# Reshaping a nanobody against a rhodanese-like protein

The surface covered by this nanobody combined a greasy helical patch with a rim of acidic side chains. It belonged to our target, a rhodanese-like domain-containing protein from Clostridiaceae.

Target sequence: MYKDIDITESIKLIDENKDLIILDVRTEEEYKEDGYIKNAKLIPLGRLLFSIDELDGYEDSPILVYCRRGSRSMQACEILEDNGFTELYNMMGGFSKLVNEGPKELWNK

Starting nanobody: QVQLQESGGGLVQAGGSLRLSCAASGSIAGIVRSTWYRQAPGKQREWVATMFLKYPTVYASSVEGRFTLSRDNAKNTVYLQMNSLKPEDTAVYYCNLRTRSVGYWGQGTQVTVSS

The two are predicted to dock like this:
Amino acid sequence: MYKDIDITESIKLIDENKDLIILDVRTEEEYKEDGYIKNAKLIPLGRLLFSIDELDGYEDSPILVYCRRGSRSMQACEILEDNGFTELYNMMGGFSKLVNEGPKELWNK
Amino acid sequence: QVQLQESGGGLVQAGGSLRLSCAASGSIAGIVRSTWYRQAPGKQREWVATMFLKYPTVYASSVEGRFTLSRDNAKNTVYLQMNSLKPEDTAVYYCNLRTRSVGYWGQGTQVTVSS
Repeated sequence: MYKDIDITESIKLIDENKDLIILDVRTEEEYKEDGYIKNAKLIPLGRLLFSIDELDGYEDSPILVYCRRGSRSMQACEILEDNGFTELYNMMGGFSKLVNEGPKELWNK
Repeated sequence: QVQLQESGGGLVQAGGSLRLSCAASGSIAGIVRSTWYRQAPGKQREWVATMFLKYPTVYASSVEGRFTLSRDNAKNTVYLQMNSLKPEDTAVYYCNLRTRSVGYWGQGTQVTVSS
């Protein structure tokens, strides 16, 4: 089962886990135009199953999944959990909340 | 101590077919995802196809329309049917079976396609 975590917990996870995979499931347009979390891997939700091999080897790694506000990333967590990913975190509030409330050093535009 | 073994590889002429099998030495309950990879000499391992428990099977563009994944639940075996084989398909083929908590890898089977 994936865990919903708030922005504060998400920032802590990013800072403390060198093995953390940061998965952005927004559209390519959102990634390019709105900015993204540093080192995030982009796999839009609609392409996730087709591109799941891009996560090979990370099935037991911690994965922080985010989208704009938390809804698409929840769906991505369900898909990944169904497919053998064991340590999943859904960032509640998504990128929008991180931009408004988090450190500017964590993301690029 | 479950082990996977691929079988069904061999030498085949271009245009031919082979059927690879991926069988476990014991029982594996709860397989949610089954994946085939291949690795040619001097190249990185390449994803070939993935079969899901709850979602449609997906294939790499290089094999789509020629390769078909299937599963025999009674035998707990996954198959890769390879048709219209090309010399570019020459590689060692590996299977990976994944449960919700554990992944299993096979040892590989050689496929060689001659022109």

Numbering ran sequentially along each chain, without an antibody scheme. Every structure and every effect on binding was computed, and none was measured.

## Phenylalanine 52 to valine, tyrosine 55 to arginine

The calculation strongly disfavored this pair. In the binder's CDR2 loop, Phe52 had rested on the target's Leu49, Ile52 and Asn83, while Tyr55 lay against Leu49 and Ile79 and hydrogen-bonded to Asp82. With both rings gone, no reliable pose emerged.

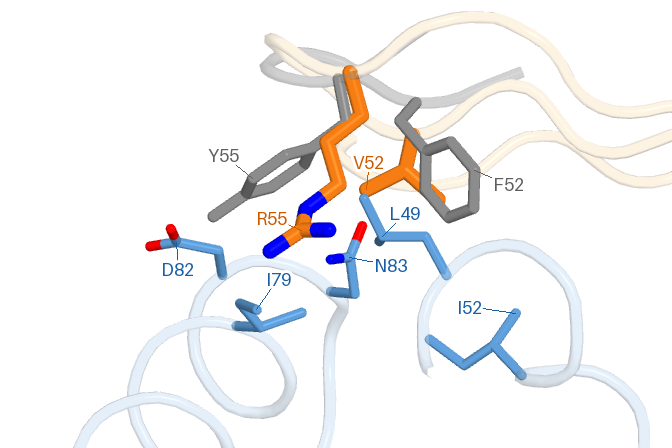
Phenylalanine 52 to valine and tyrosine 55 to arginine near target Leu49 and Asp82, with old side chains gray, new ones orange and target residues blue. Dashes in these pictures mark polar contacts in a single prediction; the discussion ignores those that don't recur across predictions.

## Valine 32 to glutamate

This replacement was expected to reduce affinity sharply, and the placement became uncertain. Val32, in CDR1, had touched the target's Asp82 and Asn83, so glutamate probably brought like charges together.

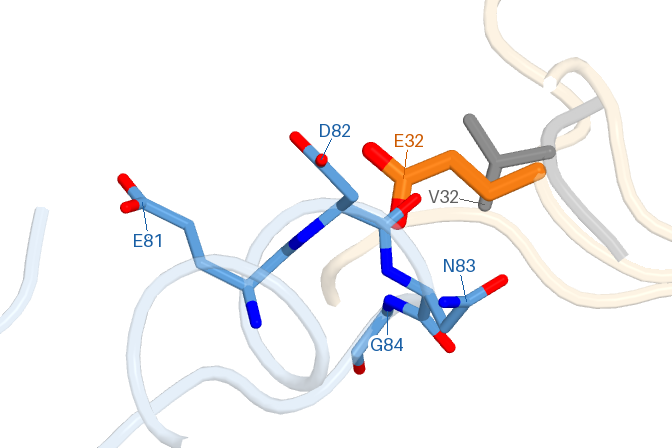
Valine 32 to glutamate near target Asp82 and Asn83.

## Tyrosine 55 to lysine, valine 58 to asparagine

These replacements were heavily disfavored. Val58, also in CDR2, had leaned on the target's Phe50. Both new residues were poorly suited to greasy neighbors, though the unresolved pose could not be blamed on either alone.

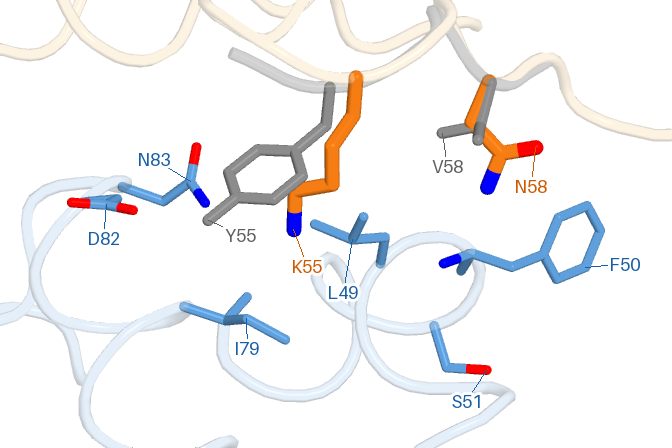
Tyrosine 55 to lysine and valine 58 to asparagine near target Leu49, Phe50 and Ile79.

## Tyrosine 55 to tryptophan, arginine 98 to leucine

A large drop in affinity was predicted, with no dependable pose. In CDR3, Arg98 had formed a salt bridge with the target's Asp60 and a hydrogen bond to the Gly84 backbone. Leucine's side chain could do neither, and tryptophan lacked tyrosine's hydroxyl.

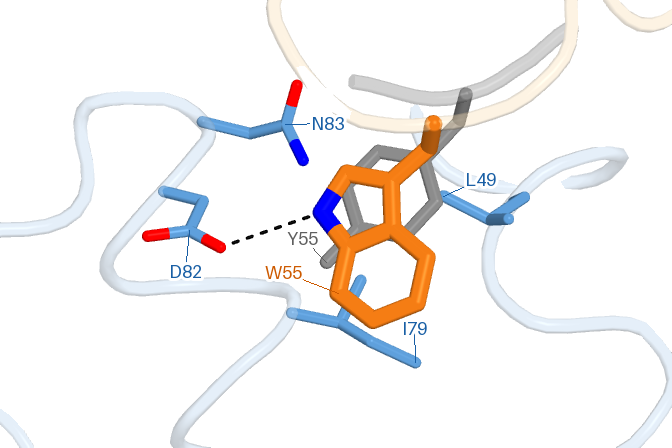
Tyrosine 55 to tryptophan near target Leu49, Ile79 and Asp82.

## Arginine 33 to asparagine

The calculation came down firmly against this variant and could not place it. Arg33, in CDR1, had bridged the target's Asp56 and Glu59 and hydrogen-bonded to the Asn83 backbone. Short, neutral asparagine presumably could not span those partners.

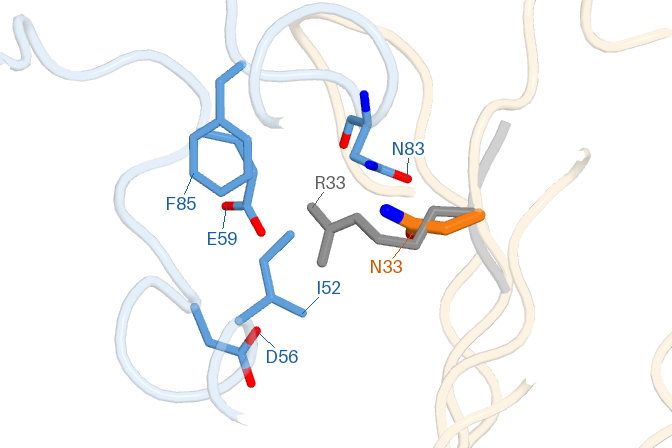
Arginine 33 to asparagine near target Asp56, Glu59 and Asn83.

## Phenylalanine 52 to tryptophan

Expected affinity fell steeply, and the pose was doubtful. Tryptophan was still aromatic, but perhaps too bulky for the space among the target's Leu49, Ile52 and Asn83.

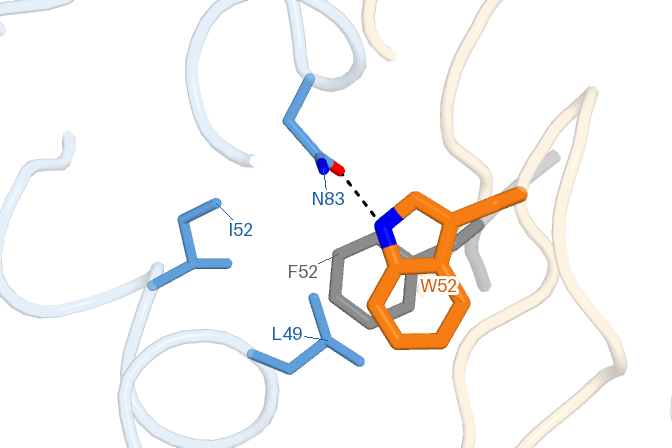
Phenylalanine 52 to tryptophan near target Leu49, Ile52 and Asn83.

## Tyrosine 55 to valine, arginine 98 to asparagine

This pair was strongly disfavored and gave no trustworthy complex. It removed both the ring against the target's Leu49 and the charge facing Asp60, and either loss could have mattered.

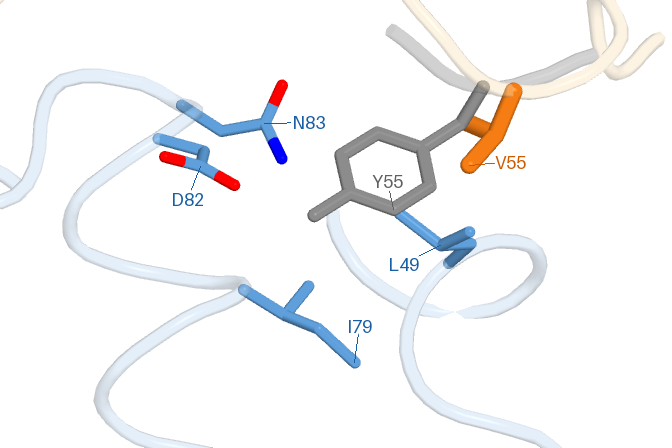
Tyrosine 55 to valine near target Leu49, Ile79 and Asp82.

## Phenylalanine 52 to arginine

Arginine here was expected to reduce affinity greatly. No clear pose formed, plausibly because a charged group suited the target's Leu49 and Ile52 poorly, however acidic the surroundings.

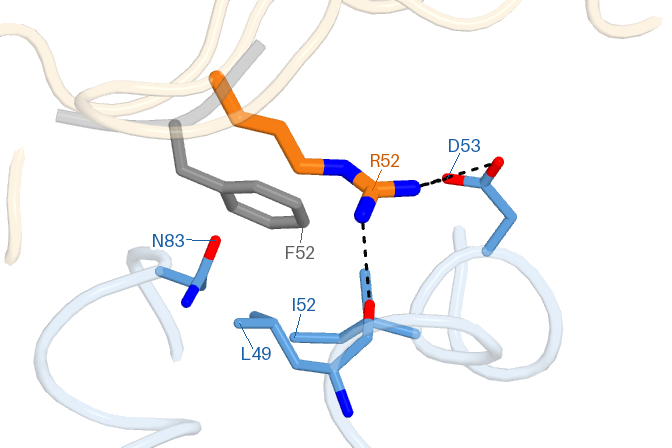
Phenylalanine 52 to arginine near target Leu49, Ile52 and Asp53.

## Tyrosine 55 to arginine

On its own, this replacement was also heavily disfavored, leaving the placement unsettled. Arginine might have paired with the target's Asp82, but that apparently could not substitute for tyrosine's fit against Leu49 and Ile79.

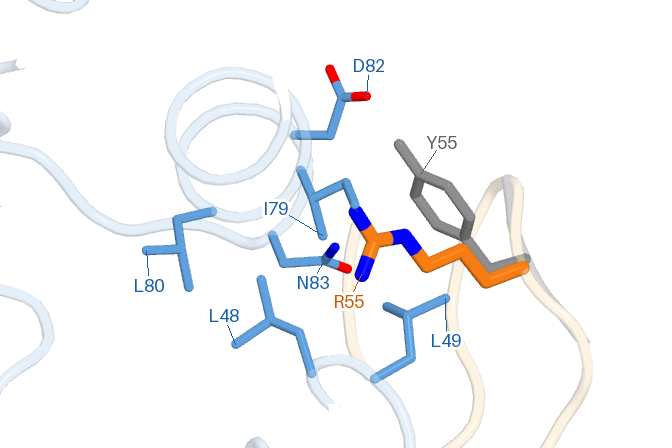
Tyrosine 55 to arginine near target Leu49, Ile79 and Asp82.

## Arginine 100 to lysine

The calculation favored this variant, which became the best design so far. Arg100, in CDR3, had formed a salt bridge with the target's Asp82 and a hydrogen bond to the Glu81 backbone. Lysine kept the charge but only grazed that region, so the contacts did not explain the gain.

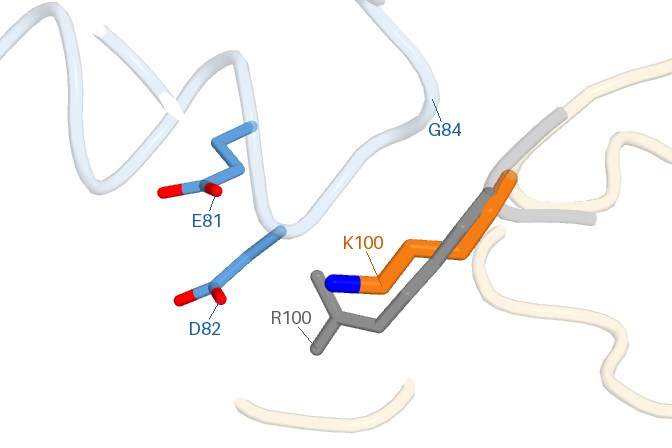
Arginine 100 to lysine near target Glu81, Asp82 and Gly84.

## Phenylalanine 52 to arginine

With Lys100 carried forward, this replacement was again strongly disfavored and yielded no credible pose. The target's Leu49 and Ile52 still seemed to call for an uncharged partner.

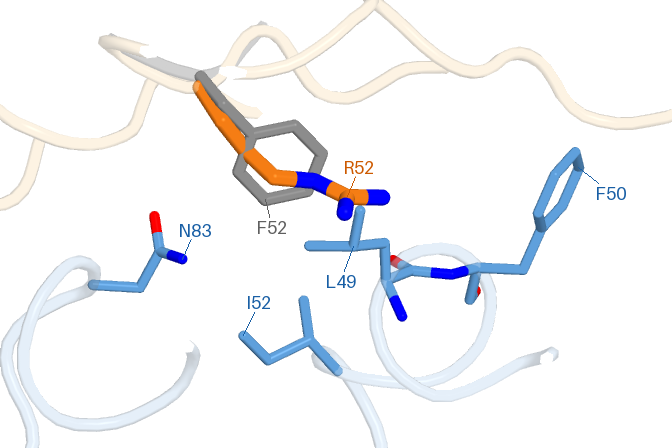
Phenylalanine 52 to arginine near target Leu49, Ile52 and Asn83.

## Leucine 53 to arginine, lysine 54 to histidine

Together, these CDR2 replacements were expected to enhance affinity, and both joined Lys100 in the best design so far. Binder position 53 had no lasting target contact before or after. His54 gave up lysine's salt bridge to the target's Asp82, while Lys100 gained one.

The binder's Thr50 now met the target's Ile52, and Phe52 left Asn83. Tyr55 reached Phe50, losing Ile79 and its hydrogen bond to Asp82. The benefit may have come from this resettling, and neither replacement could be credited separately.

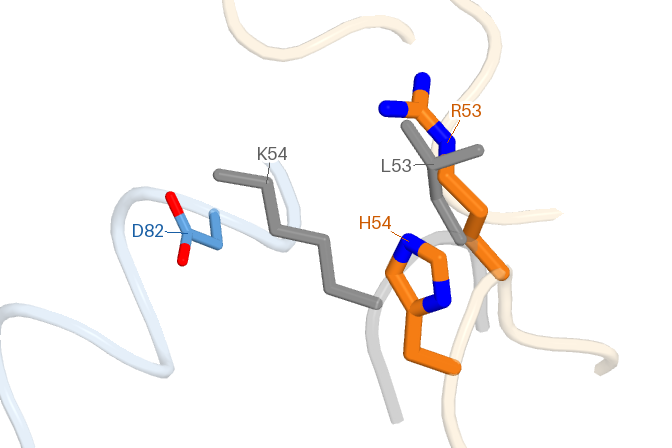
Leucine 53 to arginine and lysine 54 to histidine, with target Asp82.

## Arginine 33 to lysine, tyrosine 55 to leucine

Although chemically modest, this pair was expected to reduce affinity severely and could not be placed reliably. Arg33 had engaged the target's Glu59 and Asn83, and Tyr55 had covered Leu49 and Phe50. Keeping one position positive and the other hydrophobic was apparently not enough.

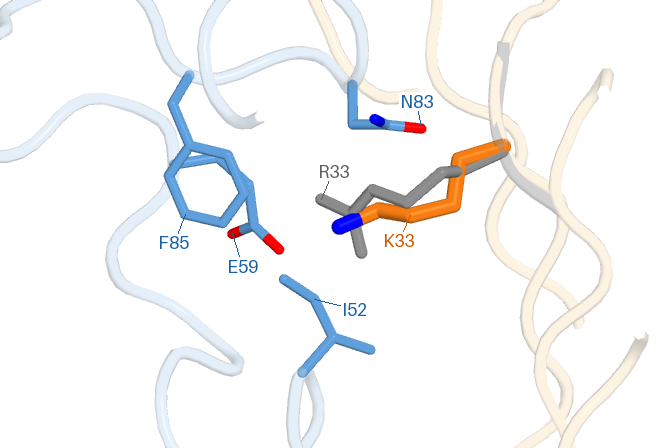
Arginine 33 to lysine near target Glu59 and Asn83.

## Valine 32 to leucine

The calculation strongly disfavored leucine, even though it touched the target's Asn83 as valine had. Elsewhere, the binder's Tyr37 lost packing against Asp56, Thr50 left Ile52, and Tyr55 traded Phe50 for Ile79, while Trp47 gained Phe50 and Phe52 regained Asn83. The extra bulk may have nudged the interface, but these exchanges did not clearly explain so large a loss.

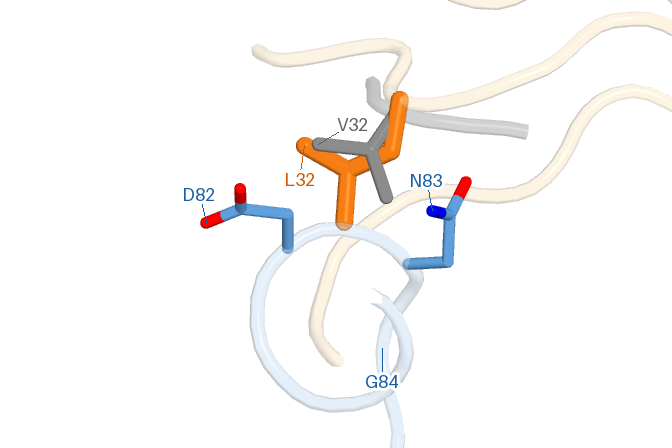
Valine 32 to leucine near target Asp82 and Asn83.

## Valine 32 to histidine

Histidine was expected to reduce affinity drastically, and left the pose unclear. Like glutamate and leucine, it was larger than valine, suggesting little room beside the target's Asn83.

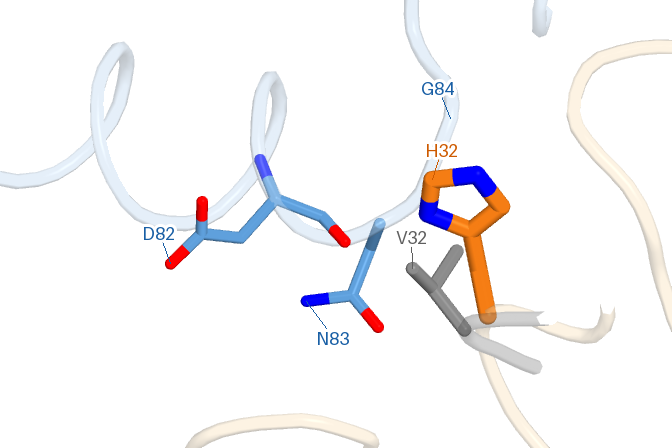
Valine 32 to histidine near target Asp82, Asn83 and Gly84.

## Valine 32 to glutamine, lysine 100 to tyrosine

This variant was heavily disfavored, with no convincing arrangement. Glutamine put another larger residue beside the target's Asn83, and tyrosine removed the charge paired with Asp82. Their effects could not be separated.

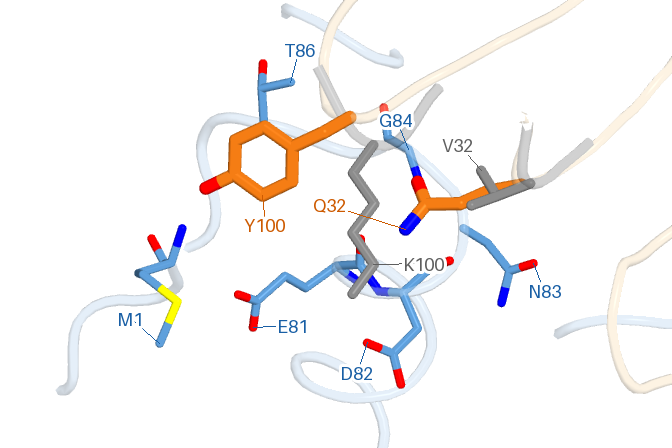
Valine 32 to glutamine and lysine 100 to tyrosine near target Asp82 and Asn83.

## Arginine 33 to isoleucine

Predicted affinity dropped a long way, and the pose became unreliable. Isoleucine's side chain offered neither a charge for the target's Glu59 nor a hydrogen bond for Asn83. As with asparagine, arginine's long, charged reach seemed to be missed.

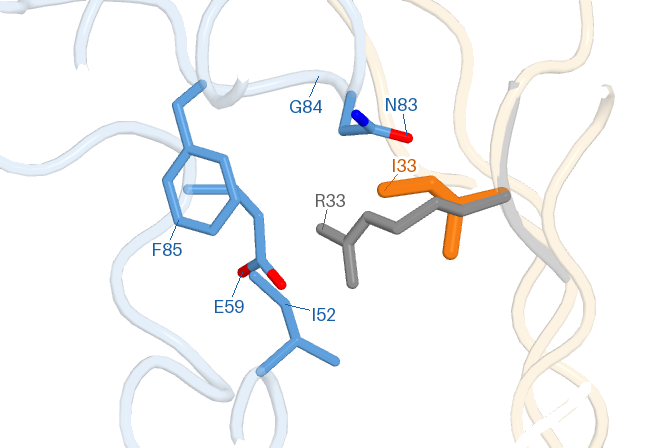
Arginine 33 to isoleucine near target Ile52, Glu59 and Asn83.

## Valine 32 to histidine, arginine 98 to asparagine

The calculation strongly disfavored this combination and found no secure placement. His32 had already done as much alone, so the cost of losing Arg98's salt bridge to the target's Asp60 remained unknown.

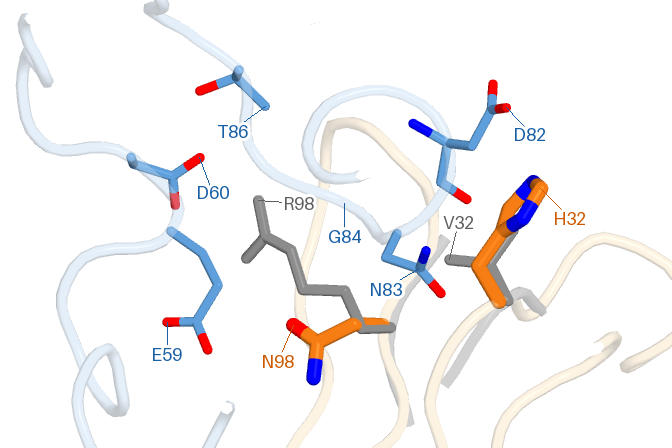
Valine 32 to histidine and arginine 98 to asparagine near target Asp60 and Asn83.

## Threonine 99 to valine

This CDR3 replacement was expected to enhance affinity, and it was kept. Thr99 had only brushed the target's Gly84, and valine, with a methyl in place of the hydroxyl, made no persistent contact. The pose shifted, however. The binder's Arg33 gained packing against Ile52, a salt bridge to Asp56 and a hydrogen bond to Asn83, though it no longer packed against the latter, and Tyr37 let go of Asp56. The benefit was probably indirect.

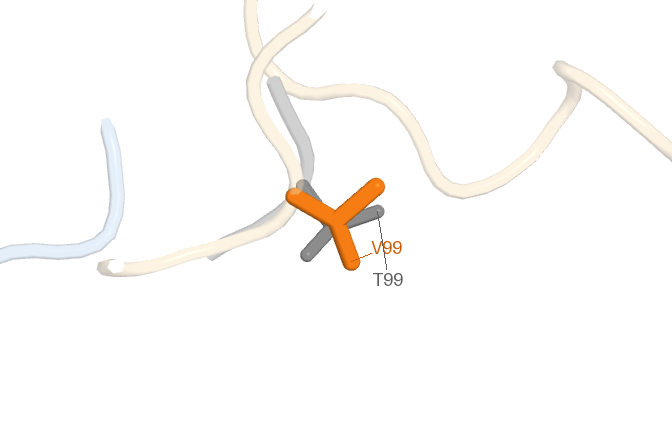
Threonine 99 to valine, with the old binder laid onto the new pose and no target residue close enough to draw.

## The final design and its target

The best design overall carried Arg53, His54, Val99 and Lys100. The calculation favored it by a wide margin over the start, although confidence in its interface was only moderate.

Final nanobody: QVQLQESGGGLVQAGGSLRLSCAASGSIAGIVRSTWYRQAPGKQREWVATMFRHYPTVYASSVEGRFTLSRDNAKNTVYLQMNSLKPEDTAVYYCNLRVKSVGYWGQGTQVTVSS

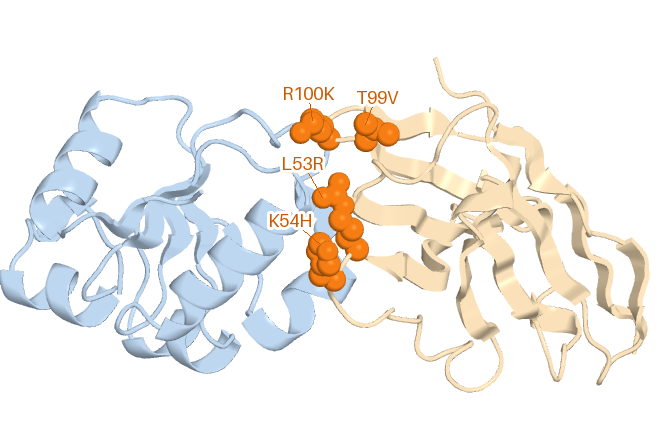
The final complex, with the target pale blue, the binder pale orange and the changed side chains as orange spheres.

What did this target want? The predictions favored a hydrophobic center, with the binder's Phe52 and Tyr55 over the target's Leu49, Ile52 and Ile79, and Val58 and framework Trp47 against Phe50. Binder position 32 was best left as a compact valine beside Asn83.

At the acidic rim, they favored long, positive side chains. In the final model, Arg33 and Arg98 both formed salt bridges with the target's Asp56 and Glu59, although Arg98 was never tested alone. The binder's His54 hydrogen-bonded to Asp82, and Tyr37 to Asp53.

The predicted gains came at peripheral binder positions 53, 54, 99 and 100, where the new residues made little direct contact on arrival. The calculations argued for exploring such edges, and against enlarging Val32, replacing Arg33, enlarging Phe52 or putting charge in place of either CDR2 ring, Phe52 or Tyr55.